The target is a PIN domain-containing protein from the DPANN group.

Target sequence: MKILLDTNFILTCTKQKIDLFSELKKEFGNTAIIIPQQVLDELNKLLIKKSLNTTEKTAAKLSLDLIKKNLVFIIDIKTKNVDLGVAKYLNSNNDESFYLATLDRNLKKRIKNQKTKFLTIRNKKRIEIQDKNY

Starting minibinder sequence: MSLLELIKKFIKDTVKRLKKGVSADDIQAFLEKKFKLSEEEKQIALYVVYYVEAQFNGKADITIFLKENFGVKSQALIELAKEELEKFRQQ

The predicted pose of the binder on its target:
Amino acid sequence: MKILLDTNFILTCTKQKIDLFSELKKEFGNTAIIIPQQVLDELNKLLIKKSLNTTEKTAAKLSLDLIKKNLVFIIDIKTKNVDLGVAKYLNSNNDESFYLATLDRNLKKRIKNQKTKFLTIRNKKRIEIQDKNY
Amino acid sequence: MSLLELIKKFIKDTVKRLKKGVSADDIQAFLEKKFKLSEEEKQIALYVVYYVEAQFNGKADITIFLKENFGVKSQALIELAKEELEKFRQQ
């Protein structure tokens, strides 16, 4: 089983002091984690943005440091529009099962892959499947 | 055995079994049992199996990022997988 992460899901976990990788391993066992290069690019841009408050910069830095300590797949979705690129990637791999870790309702609407399930954050300390039946 | 030698064996066993139509999940279970893998080694095997499966099926550009603590560079894994796939394609 493969888990694809978006930017806001990663940042929200970090801000809530959820160890994203430990929680995913706890809930799903050994699964492959996929991060688009464009998500990494967004996190790096947050580090250098002058108007961003210290909390957002700290969350971005801690998230990048955490990712570097873990084994991940990195994919190139070929576009800076993360929502469109993620949807194209998942819809092009419709013979595979995925979890999509996102809080973005518009991205969820774009997913045509019938084997994709969505992860959400519940009670600020847990990651769970949005569909309650695993 | 060194981690690199173990990964080479994962790649060889994965390619052989993919050619026989064995699923990635069954290949993972086979590797875990054959090599008596630790939890860390199980995670490495999972990424190797999925990467080799993707290449075997001609799917998606996936770049593997292995954490530096494992001491294996992604390029070395990519090249080893290509070598093993070429051997079986020539049979």

All structures here are predicted, and the binding outcomes are computed from them rather than measured.

The first candidate changes binder Tyr47 to Gln and Ile62 to Val, and predicted affinity decreases sharply from that of the starting design, which serves as the reference. Tyr47, on the binder's third helix, lies against target Ala32, Leu71, Val72 and Phe73 and hydrogen-bonds to the backbone of Ile33 and Leu71. Ile62, on the binder's strand, touches target Phe73 and Ile75. The candidate cannot be placed reliably on the target, but both replacements are smaller and probably give up packing.

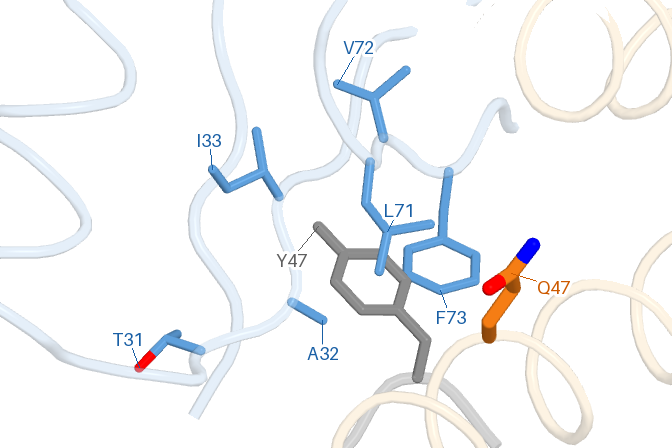
Binder Tyr47 to Gln beside target Ala32, Ile33, Leu71 and Phe73, with the old side chain gray, the new one orange and target residues blue. Only one of the repeated predictions is pictured each time, with dashes for its possible hydrogen bonds; a bond that most other predictions lack is treated as absent in the text.

With Leu46 to Glu and Tyr50 to Glu, the next candidate is expected to be a much weaker binder. In the reference, these third-helix residues cover neighboring patches: Leu46 meets target Asn30, Thr31 and Ala32, while Tyr50 rests on target Lys2, Ala32 and Phe73 and hydrogen-bonds to the Met1 backbone. The new contacts are uncertain, though burying carboxylates around the target's nonpolar Ala32 is likely to be costly.

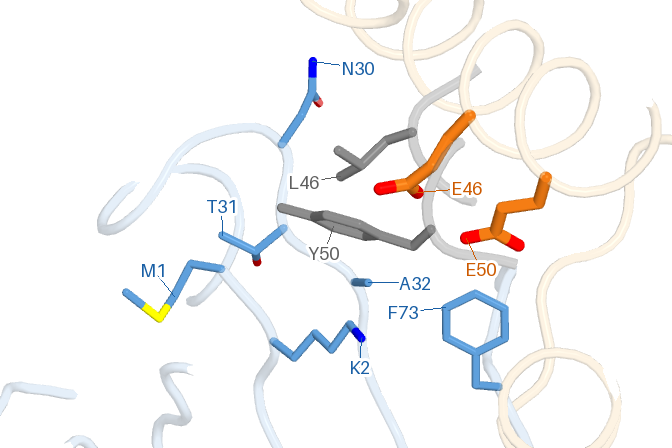
Binder Leu46 to Glu and Tyr50 to Glu, overlaid on the reference pose near target Lys2, Asn30, Ala32 and Phe73.

Combining Tyr51 to Trp with Ile64 to Thr is predicted to be strongly deleterious. Both original residues press against target Phe73, one from the helix and one from the strand. No dependable model of this complex emerges. Tryptophan may crowd the target's ring, or the small, polar threonine may cover it poorly.

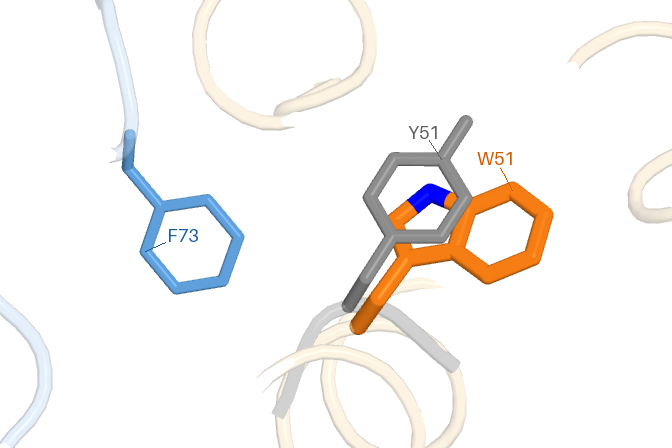
Binder Tyr51 to Trp, overlaid on the reference pose beside target Phe73.

Tyr47 to Phe together with Tyr50 to Leu gives a far poorer predicted binder. Both side chains remain hydrophobic, but neither has a hydroxyl for hydrogen bonding to the target backbone, and leucine also lacks the ring that lies against target Phe73. Although the candidate's position is unresolved, the result suggests that hydrophobicity alone is not enough at this pair of sites.

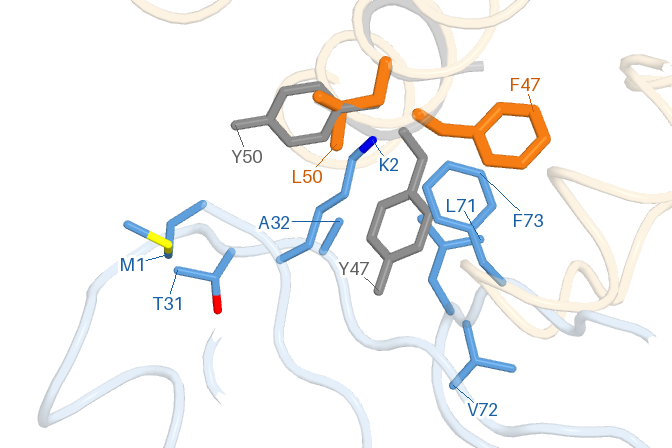
Binder Tyr47 to Phe and Tyr50 to Leu, overlaid on the reference pose near target Met1, Ala32, Leu71 and Phe73.

When the mutations are Gln43 to Trp and Leu66 to Tyr, predicted affinity decreases steeply. Gln43 on the third helix and Leu66 in the loop after the strand both touch target Leu71 in the reference. There may be too little room for bulky aromatic rings around that leucine, though there is no trustworthy structure in which to check.

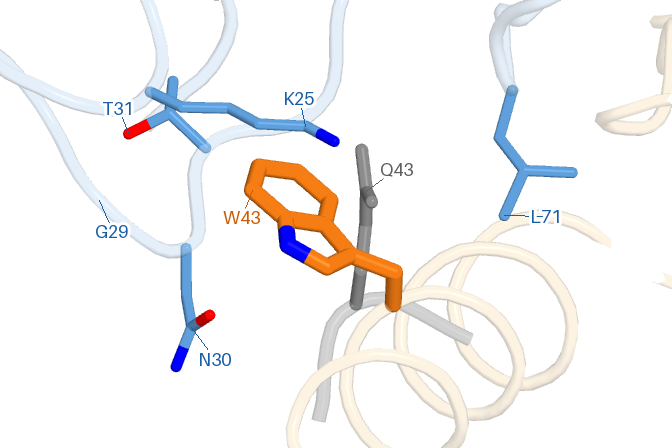
Binder Gln43 to Trp near target Lys25, Asn30, Thr31 and Leu71.

Pairing Tyr47 to Phe with Lys67 to Thr is predicted to be deleterious, so the starting design remains the reference. Phenylalanine keeps the ring but drops the hydroxyl suited to bonding with the backbone of target Ile33 and Leu71, while threonine replaces a loop lysine that leans on target Asn70. The missing hydroxyl is a plausible cause, but the binding mode is unclear and either mutation could contribute.

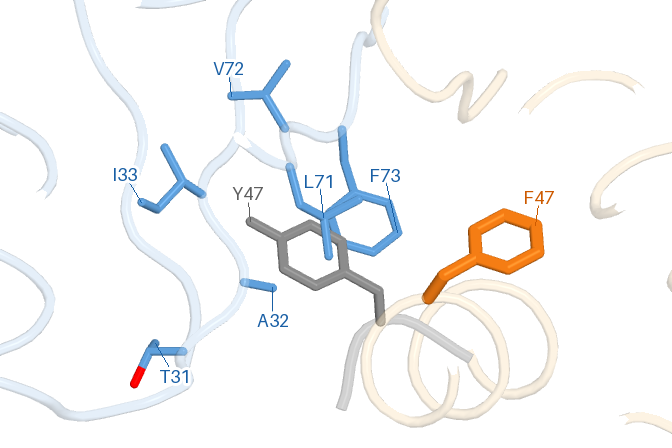
Binder Tyr47 to Phe among target Ala32, Ile33, Leu71, Val72 and Phe73.

With Ile64 to Leu and Lys67 to Pro, predicted affinity increases greatly. Leu64 keeps the strand's contact with target Phe73. Where the lysine touches only target Asn70, Pro67 fits against Lys69, Asn70 and Leu71, and elsewhere binder Glu53 gains a salt bridge to target Lys2. Proline restricts the backbone and may hold the loop in a shape that suits this surface, although its share cannot be separated from that of Leu64. Both mutations are carried forward in the new reference.

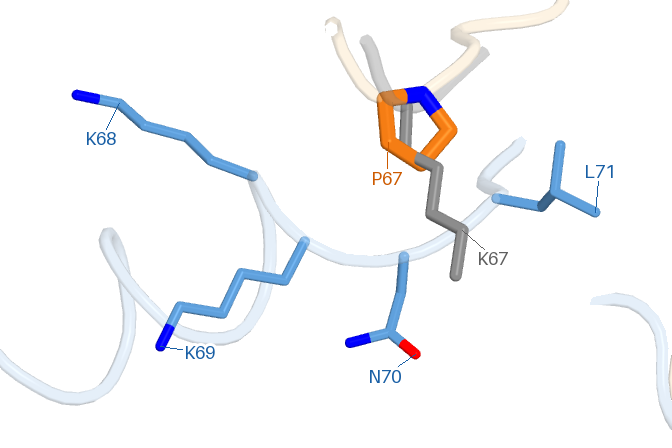
Binder Lys67 to Pro beside target Lys68, Lys69, Asn70 and Leu71.

The combination of Tyr50 to Phe and Phe65 to Arg is predicted to be neutral, and it is not kept. Phe50 still covers target Lys2, Ala32 and Phe73, without the hydrogen bond to Met1. On the strand, Arg65 preserves both the packing and the backbone hydrogen bond with target Val72. Binder Glu68 gains a backbone bond to target Lys68, while binder Glu53 loses its salt bridge. Unless gains mask losses, the ring at position 50 seems to matter more than its hydroxyl.

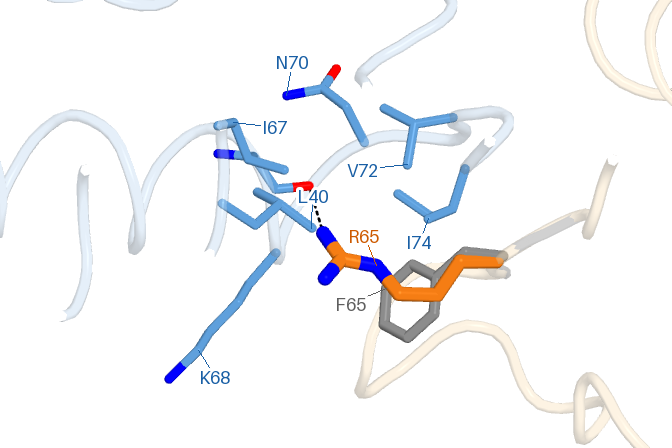
Binder Phe65 to Arg near target Ile67, Lys68, Val72 and Ile74.

A candidate carrying Tyr50 to Phe and Tyr51 to Lys is expected to be a far weaker binder than the reference. Phe50 retains its packing and adds target Ile34, but Lys51 gives up target Phe73 and finds no lasting partner. Binder Tyr47 also loses its contact with target Ala32 and its bond to Ile33. Since Phe50 is tolerated in the previous candidate, the likelier cause is the exchange of a ring for a flexible, charged chain at position 51.

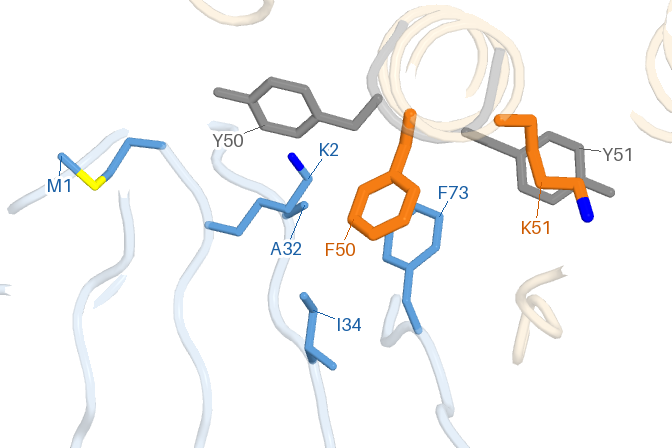
Binder Tyr50 to Phe and Tyr51 to Lys near target Lys2, Ala32, Ile34 and Phe73.

Mutating Glu39 to Phe and Glu53 to Lys, both on the third helix, is predicted to be highly deleterious. Glu39 only grazes target Lys25 and Asn30, whereas Glu53 pairs with target Lys2. Reversing that charge could turn attraction into repulsion, and phenylalanine may be ill suited to its polar surroundings. The modelled complex is too uncertain to support one explanation over the other.

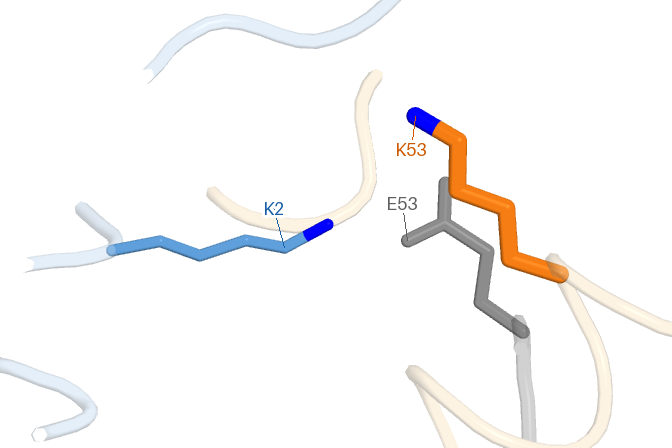
Binder Glu53 to Lys, overlaid on the reference pose beside target Lys2.

Tyr50 to Asn with Leu66 to Ala makes a much poorer predicted binder. Asn50 still reaches target Ala32 and Phe73 but no longer Met1 or Lys2, and Ala66 falls short of target Leu71. Binder Tyr47 again loses its hold on target Ala32 and Ile33, and binder Glu53 sits near the like-charged target Glu96. New contacts, including a salt bridge from binder Glu39 to target Lys25, apparently cannot make up for the shortened side chains.

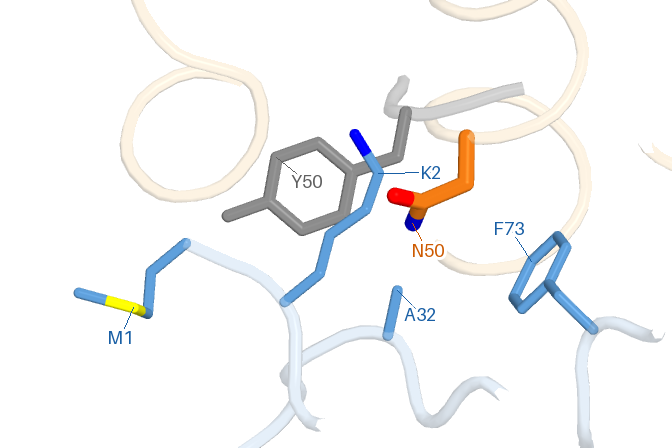
Binder Tyr50 to Asn beside target Met1, Lys2, Ala32 and Phe73.

After Lys42 to Ser and Tyr50 to Glu, predicted affinity decreases. On the third helix, Ser42 makes a backbone hydrogen bond to target Asn30, which the lysine only brushes. Glu50 forms a salt bridge with target Lys2 and still touches Phe73, but loses Met1 and Ala32 and approaches the negatively charged Glu96. The salt bridges from binder Glu53 to target Lys2 and from binder Lys59 to target Glu96 both disappear, so the new charge seems to compete with existing pairs.

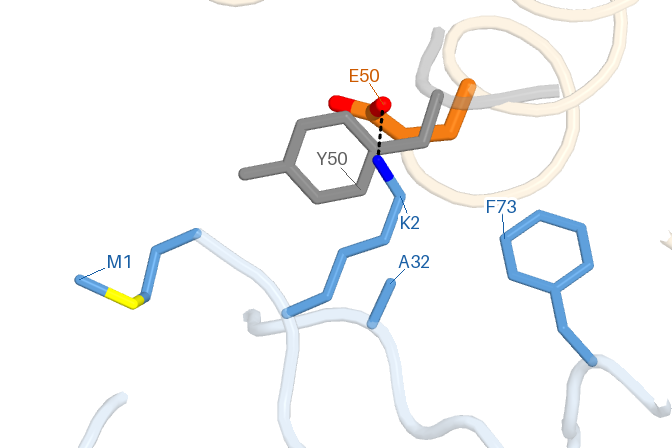
Binder Tyr50 to Glu beside target Met1, Lys2, Ala32 and Phe73.

Introducing Thr63 to Ser and Leu66 to Gln is predicted to be severely deleterious. Ser63 maintains the strand's backbone hydrogen bond with target Ile74, whereas Gln66 loses target Leu71 and settles against nothing else. This points to a need for a nonpolar side chain at position 66, although serine also favors strand geometry less than threonine does.

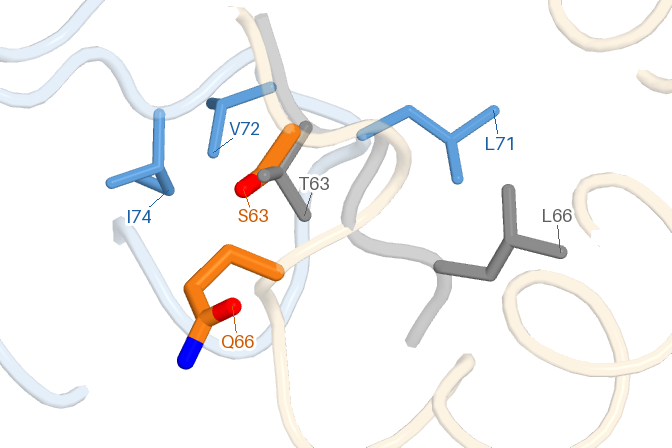
Binder Thr63 to Ser and Leu66 to Gln along target Leu71, Val72 and Ile74.

The candidate with Tyr50 to Trp and Glu53 to Leu is expected to be a much weaker binder. Leucine cannot form the reference's salt bridge with target Lys2, and tryptophan may be too large for the tyrosine's place among target Lys2, Ala32 and Phe73. The same bridge disappears in the earlier neutral candidate, which makes crowding a reasonable guess, but no reliable bound structure is available to confirm it.

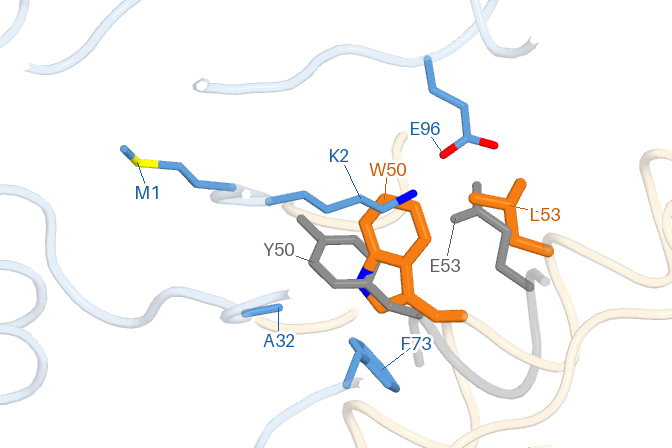
Binder Tyr50 to Trp and Glu53 to Leu, overlaid on the reference pose near target Lys2, Ala32, Phe73 and Glu96.

Asp61 to Asn together with Leu66 to Ile is predicted to be beneficial. Asp61, in the loop before the strand, hardly engages the target, whereas Asn61 hydrogen-bonds to the backbone of target Asp76 through both its main chain and its side chain. Removing a negative charge near that aspartate may allow a closer approach. Ile66 preserves the nonpolar contact with target Leu71, and binder Lys42 gains a backbone hydrogen bond to target Asn30. Neither mutation is tested alone, and both pass into the new reference.

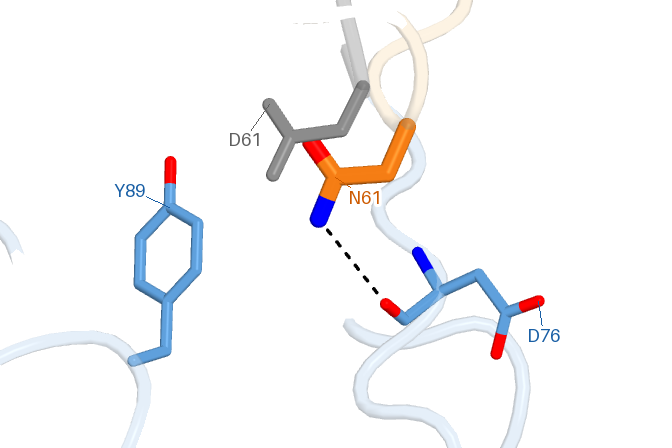
Binder Asp61 to Asn near target Asp76 and Tyr89.

With Leu46 to Val and Tyr47 to Ile, predicted affinity decreases sharply. Val46 still meets target Asn30, Thr31 and Ala32. Ile47 keeps target Leu71 and Phe73 as neighbors, but loses Ala32, Val72 and the tyrosine's hydrogen bonds. Elsewhere, binder Asp25 gains a bond to target Met1, while binder Lys42 loses its bond to target Asn30. The losses at position 47 probably dominate, though both beta-branched replacements may also destabilize the helix.

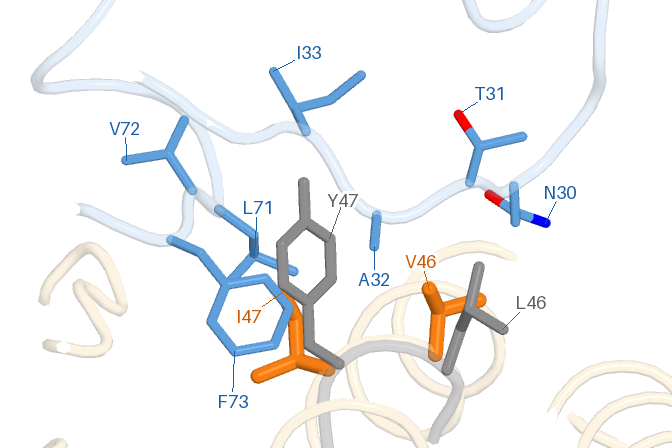
Binder Leu46 to Val and Tyr47 to Ile near target Asn30, Ala32, Ile33, Leu71 and Phe73.

Tyr47 to Ile combined with Leu64 to Tyr yields a far poorer predicted binder, leaving the reference unchanged. Here Ile47 touches only target Leu71. Tyr64 stays on target Phe73, but binder Tyr51 loses that ring, and binder Lys42 and Asn61 lose their main-chain bonds to target Asn30 and Asp76, respectively. The larger residue at position 64 may displace its neighbors, compounding the loss of Tyr47.

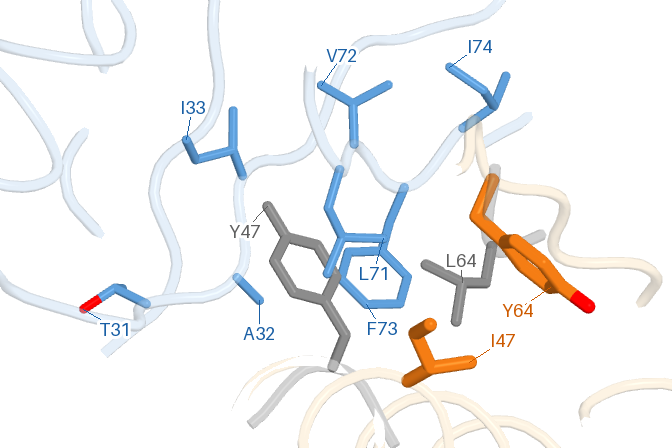
Binder Tyr47 to Ile and Leu64 to Tyr near target Ala32, Leu71, Val72, Phe73 and Ile74.

The best design overall carries Asp61 to Asn, Ile64 to Leu, Leu66 to Ile and Lys67 to Pro. Its interface is modelled with confidence, and it is expected to be a much stronger binder than the starting design.

Final sequence: MSLLELIKKFIKDTVKRLKKGVSADDIQAFLEKKFKLSEEEKQIALYVVYYVEAQFNGKANITLFIPENFGVKSQALIELAKEELEKFRQQ

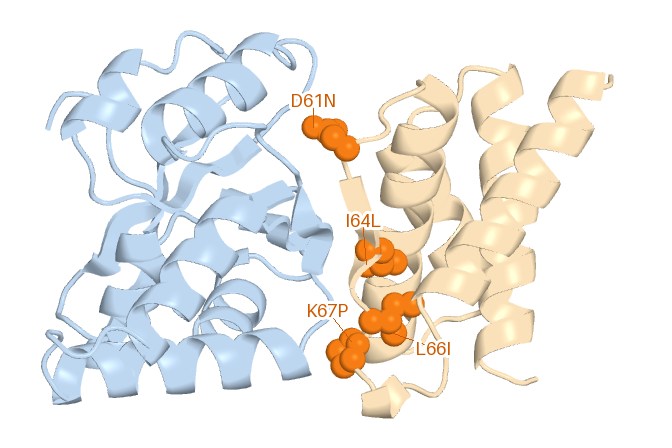
The whole final complex, with the target pale blue, the binder pale orange and the side chains that differ from the start as orange spheres.

Against this target, the predictions favor a binder that covers target Ala32, Leu71 and Phe73 with closely fitting side chains while hydrogen-bonding to the nearby backbone. On the binder's helix, that means a nonpolar residue such as leucine at 46, tyrosine with its hydroxyl at 47, tyrosine or perhaps phenylalanine at 50, and tyrosine at 51. The strand pairs with target Ile74 and Val72 through the backbone of binder positions 63 and 65, and the latter appears to accept a very different side chain. Binder Ile62 and Leu64 supply aliphatic packing on target Phe73.

In the flanking loops, the favored combination is a neutral asparagine at 61, isoleucine or leucine at 66, and proline at 67. At the rim, binder Glu53 and Lys59 complement target Lys2 and Glu96. Because the mutations come in pairs, these individual preferences remain inferences. The predictions argue against replacing Tyr47, placing tryptophan or a charge at 50 or 51, putting a tiny, polar or bulky aromatic residue at 66, and trading central packing for a new salt bridge.